# Shaping a minibinder against ribonuclease VapC

A glutamine at the end of a helix in the bacterial ribonuclease VapC offers a binder both its backbone and its side chain for hydrogen bonding. A loop of a 73-residue minibinder meets this glutamine, while the binder's second helix lies across a largely hydrophobic strand nearby.

Target sequence: MICYLDTSALVKLYVREPGSEMVRKLVDEASVVATSKVAYPEARAALARGFRDGLLEEKDYRQVVVALQNDWPRYLVLEVSDSLAWLAGELAEKHRLRGFDAIHLAAALTLKTQVKGRVVAACFDDRLWEALCAVDLEVVPEVKPSLLLSG

Starting binder: MSLEEEAAELLEDADDEILSNFASFALRILETYKEEGVSPDNERARRFRAIFRLAQEKRGNEDEAEEILSELR

The glutamine is the target's Gln114, and the strand carries Leu76 and Leu78, with Pro73 and Arg74 just before it. All structures and binding changes here come from a computational model that rates predicted interfaces, and none is measured. Each variant is made from the working design, meaning the best so far, and compared with it.

## The strand edge and its neighbouring loop

The first replacement is N21D, in the binder's second helix, where Asn21 rests against the target's Leu78. Computed binding goes up, and N21D enters the working design. Asp21 keeps the Leu78 contact, reaches the target's Glu79 and hydrogen bonds to its backbone. That bond plausibly outweighs the cost of bringing like charges together.

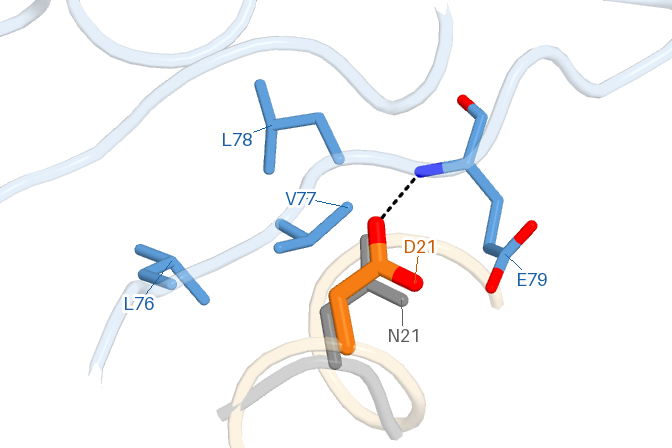
N21D beside Leu76, Val77, Leu78 and Glu79, with the old side chain gray, the new one orange and target residues blue. Only one of the repeated predictions is pictured each time, with dashes for its possible hydrogen bonds; the text follows the consensus of the predictions, so the two can differ.

Next come D15A and E17H together. The binder's Asp15 holds the target's Gln114 through backbone and side chain, while Glu17 hydrogen bonds to the target's Ser81. This variant is far inferior by the score. Ala15 keeps only the backbone bond, and His17 touches Ser81 without bonding to it. Lost polar contacts may be responsible, though the replacements cannot be judged separately.

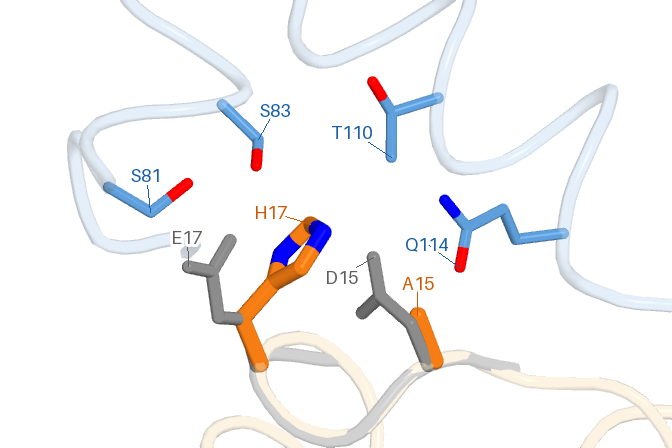
D15A and E17H with the target's Ser81, Ser83, Thr110 and Gln114.

## Around the target's Gln114, Val115 and Lys116

L10R and D21K put positive charges on the first and second helices. Leu10 lies against the target's Val115 and pairs backbone to backbone with Lys116, while Asp21 bonds to the backbone of Glu79. Computed binding drops sharply. The model cannot place this binder reliably, so there are no new contacts to interpret.

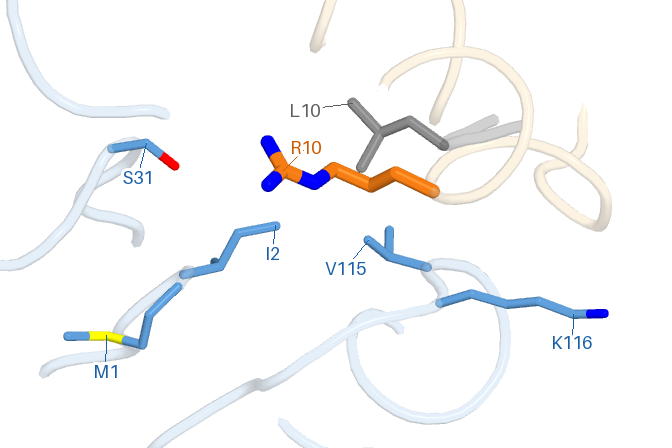
L10R with the target's Ile2, Ser31, Val115 and Lys116.

In the binder's loop, D13S and A14G change an aspartate that forms a salt bridge with the target's Lys116 and an alanine whose backbone bonds to that of Gln114. By the score, the pair is much inferior. Ser13 bonds to the Gln114 backbone, but Gly14 hardly reaches that residue. The binder's Leu10 also loses its bond to Lys116, and Ile18 leaves the target's Thr110. The loop may have shifted, perhaps helped by glycine's flexibility.

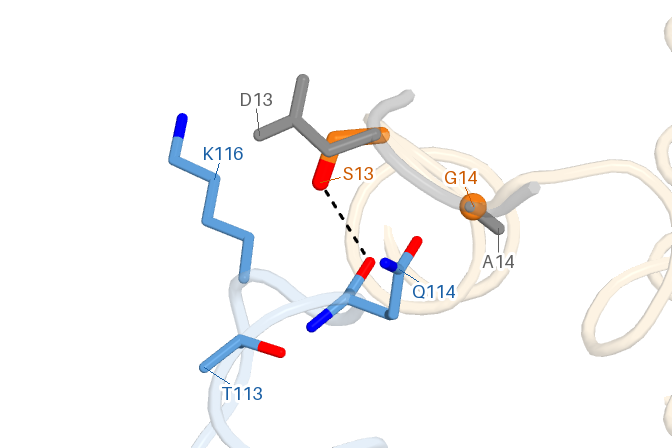
D13S and A14G near the target's Thr113, Gln114 and Lys116.

L10D alone exchanges the leucine lying on the target's Val115 for a short acid. Computed binding goes down steeply. Asp10 preserves the backbone bond to Lys116 but loses the Val115 contact, which suggests that hydrophobic packing matters here even when the backbones still pair.

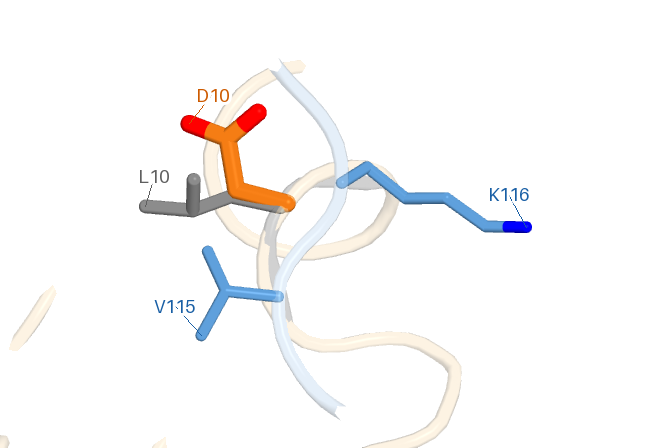
L10D beside the target's Val115 and Lys116.

## Along the binder's second helix

T32I replaces a threonine that only grazes the target's Arg74. The variant is superior by the score, so the working design now carries N21D and T32I. Ile32 settles against the target's Pro73 and Arg74, although the binder's Arg28 gives up its bonds to the backbones of Pro73 and Tyr75. A proline ring and the hydrocarbon stem of an arginine offer nonpolar surface, which isoleucine probably covers better than threonine.

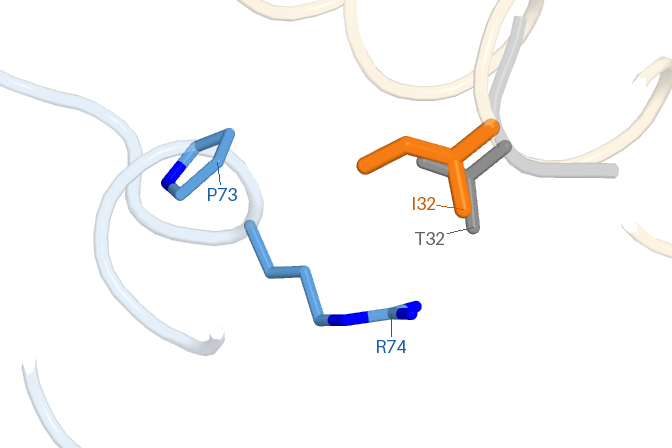
T32I beside the target's Pro73 and Arg74.

D21H and F25V alter the middle of the helix, where Asp21 meets the target's Leu78 and Glu79, and Phe25 sits on Val32, Tyr75 and Leu76. A large fall in computed binding follows. His21 keeps the Glu79 backbone bond and adds contact with Leu76, while Val25 touches Arg74 but no longer reaches Val32. Farther away, the binder's Glu17 and Ile32 lose contacts, and Phe22 gains the target's Ile2. Removing the aromatic ring may reseat the helix, but histidine could contribute too.

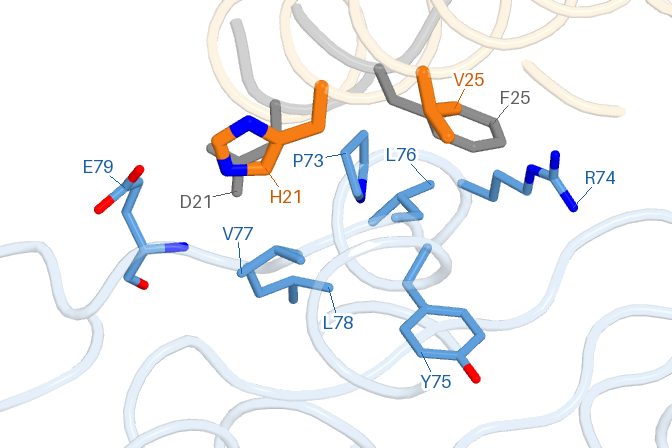
D21H and F25V along the target's Pro73 to Glu79.

D21N and I29K restore the original asparagine opposite the target's Glu79 and replace an isoleucine that leans on Arg74. Computed binding goes down. Asn21 retains only Leu78, while Lys29 still lies against Arg74. Losing the Glu79 contacts is a likely cause, since it mirrors the first variant, though a lysine beside an arginine may add a cost.

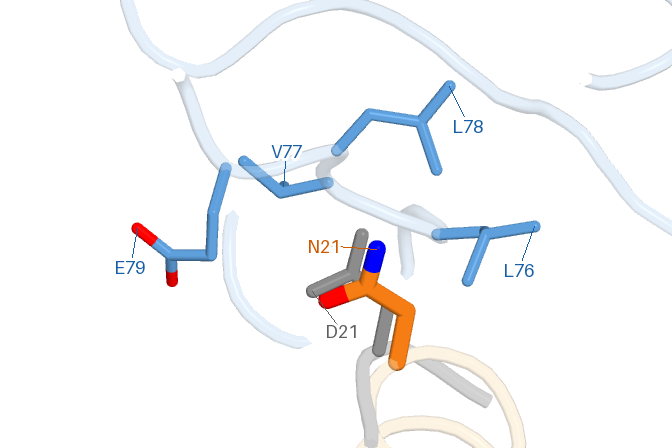
D21N with the target's Leu76, Val77, Leu78 and Glu79.

## The binder's loop and the helix that follows

A14N and E17S change the alanine paired with the target's Gln114 backbone and the glutamate that now bonds to Ser81 and Ser83. The score rates this variant far inferior. Asn14 still bonds to the Gln114 backbone, but Ser17 scarcely reaches Ser81, and the binder's Leu10 loses its hold on Val115 and Lys116. Both variants that replace Ala14 thus disturb Leu10, hinting that alanine helps position the first helix, although neither tests it alone.

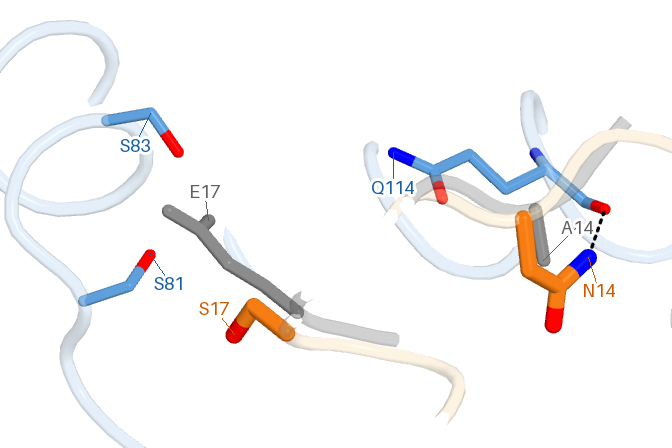
A14N and E17S with the target's Ser81, Ser83 and Gln114.

D15E and E17V lengthen the acid that bonds to the target's Gln114 and remove the one that bonds to Ser81 and Ser83. Computed binding is about level, and the working design stays as it is. Glu15 keeps its backbone bond and packing with Gln114, Val17 rests on Ser81, and the binder's Arg28 regains its bonds to the target's backbone. The side-chain hydrogen bonds at 15 and 17 therefore look dispensable in this setting. The earlier drop with D15A and E17H may owe more to lost packing on Gln114 or to a poor fit for histidine.

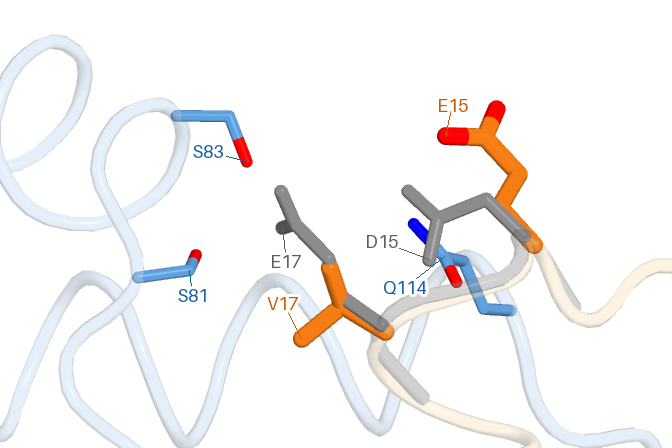
D15E and E17V near the target's Ser81, Ser83 and Gln114.

D13N and R28N each neutralize a charge: Asp13 has the salt bridge to the target's Lys116, and Arg28 lies on Pro73. Computed binding rises, and both replacements join N21D and T32I in the working design. Asn13 trades the salt bridge for contact with Gln114, while Asn28 still touches Pro73. These contacts do not readily explain the gain, and neither replacement can be credited alone.

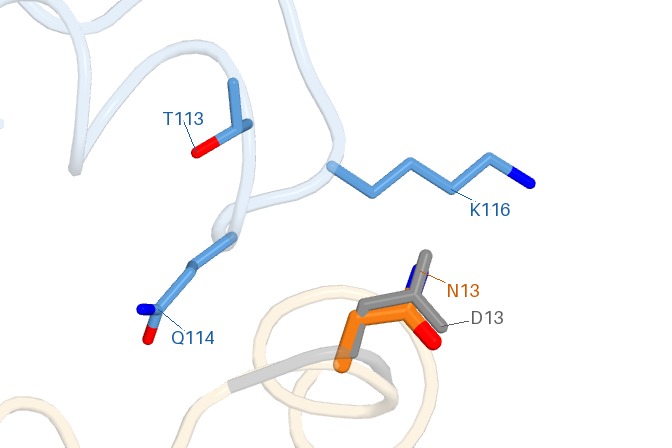
D13N beside the target's Thr113, Gln114 and Lys116.

## The hydrophobic patch and the binder's outer surface

F25Y adds a hydroxyl to the ring that sits among the target's Val32, Arg74, Tyr75 and Leu76. By the score, little changes, and Phe25 is retained. Tyr25 touches the same residues, suggesting that the ring does the work and the hydroxyl is merely tolerated.

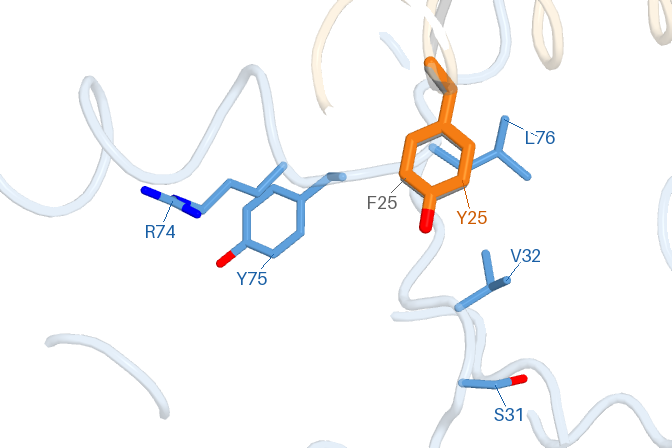
F25Y among the target's Ser31, Val32, Arg74, Tyr75 and Leu76.

S2T changes a serine near the binder's amino terminus that has no lasting contact with the target. Computed binding holds steady, so the replacement is left out. Thr2 makes no stable contact either, which probably leaves its extra methyl group nothing to contribute.

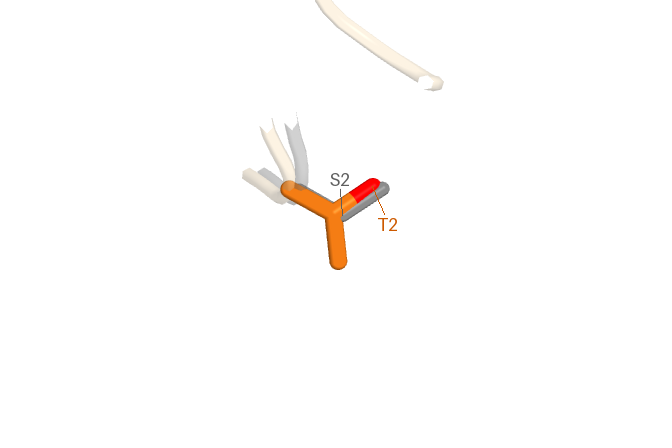
S2T, with no target residue near enough to draw.

N61K puts a positive charge on the fourth helix, in place of an asparagine that does not consistently meet the target. The variant is on a par with the working design by the score and is not adopted. Lys61 likewise finds no partner and seems too remote to matter.

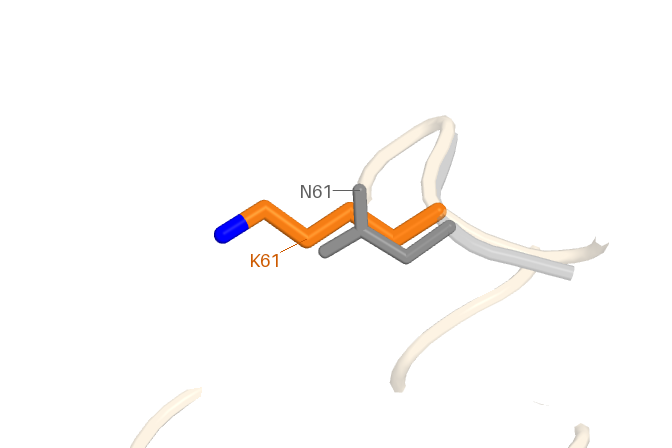
N61K, with no target residue within drawing range.

## Beside the target's Arg74

I29Q makes a polar residue of the isoleucine lying against the target's Arg74. Computed binding barely moves, and Ile29 stays. Gln29 bonds to the backbone of Pro73, but neither it nor the binder's Phe25 now rests on Arg74. The new bond may roughly repay the lost packing.

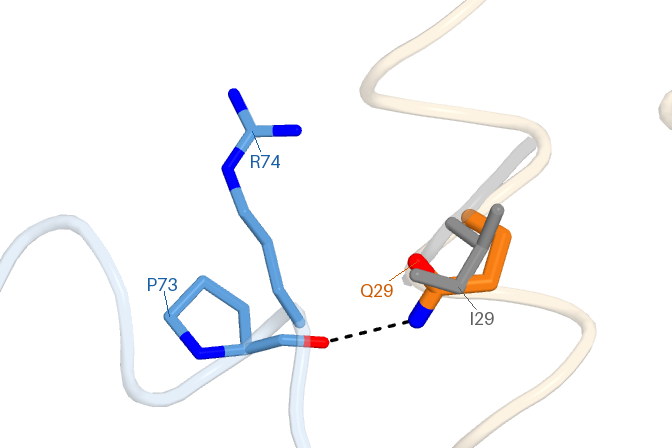
I29Q beside the target's Pro73 and Arg74.

F25Y and I29R change both the ring on the hydrophobic patch and the isoleucine on the target's Arg74. The result is essentially a tie in computed binding, and neither is carried forward. Tyr25 keeps the ring's contacts, while Arg29 lies along Arg74 and bonds to its backbone. Repulsion between the arginines may offset that bond.

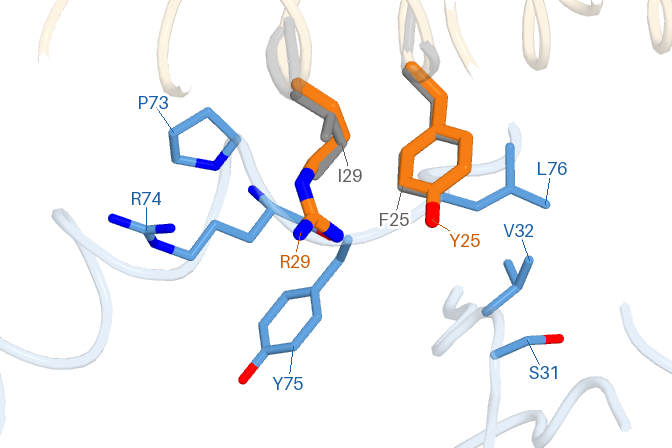
F25Y and I29R with the target's Val32, Pro73, Arg74, Tyr75 and Leu76.

## What VapC wants from a binder

The best design overall carries D13N, N21D, R28N and T32I. Its computed binding is far above that of the start, and its interface is predicted with confidence.

Final binder: MSLEEEAAELLENADDEILSDFASFALNILEIYKEEGVSPDNERARRFRAIFRLAQEKRGNEDEAEEILSELR

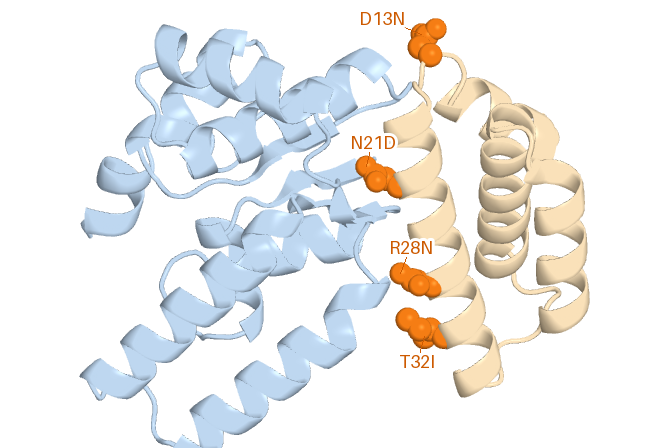
The whole final complex, with the target pale blue, the binder pale orange and side chains that differ from the start as orange spheres.

Around the target's Gln114, the predictions favor backbone pairing supported by packing. Binder position 10 suits a hydrophobic residue such as leucine against Val115. Alanine is the safest choice at 14, and position 15 appears to need enough side chain to lie against Gln114. Neutral asparagines at 13 and 28 are favored as a pair, and in the final design it is the binder's Glu9 that forms a salt bridge with Lys116.

Along the second helix, the predictions prefer aspartate to asparagine at 21, where it bonds to the target's Glu79 backbone, and isoleucine to threonine at 32, where it covers Pro73 and Arg74. Either phenylalanine or tyrosine serves at 25. Position 29 accepts some polar alternatives without gain, and 17 tolerates valine alongside Glu15. The binder's Ile18 and Phe22 supply further hydrophobic contact and Glu36 pairs with Arg74, though no variant tests them.

The clearest thing to avoid, by these predictions, is aspartate at 10. Replacing Ala14, trimming 15 to alanine, shrinking the ring at 25 and placing positive charges at 10 and 21 are also disfavored, with the caution that each is seen only in a variant with paired replacements.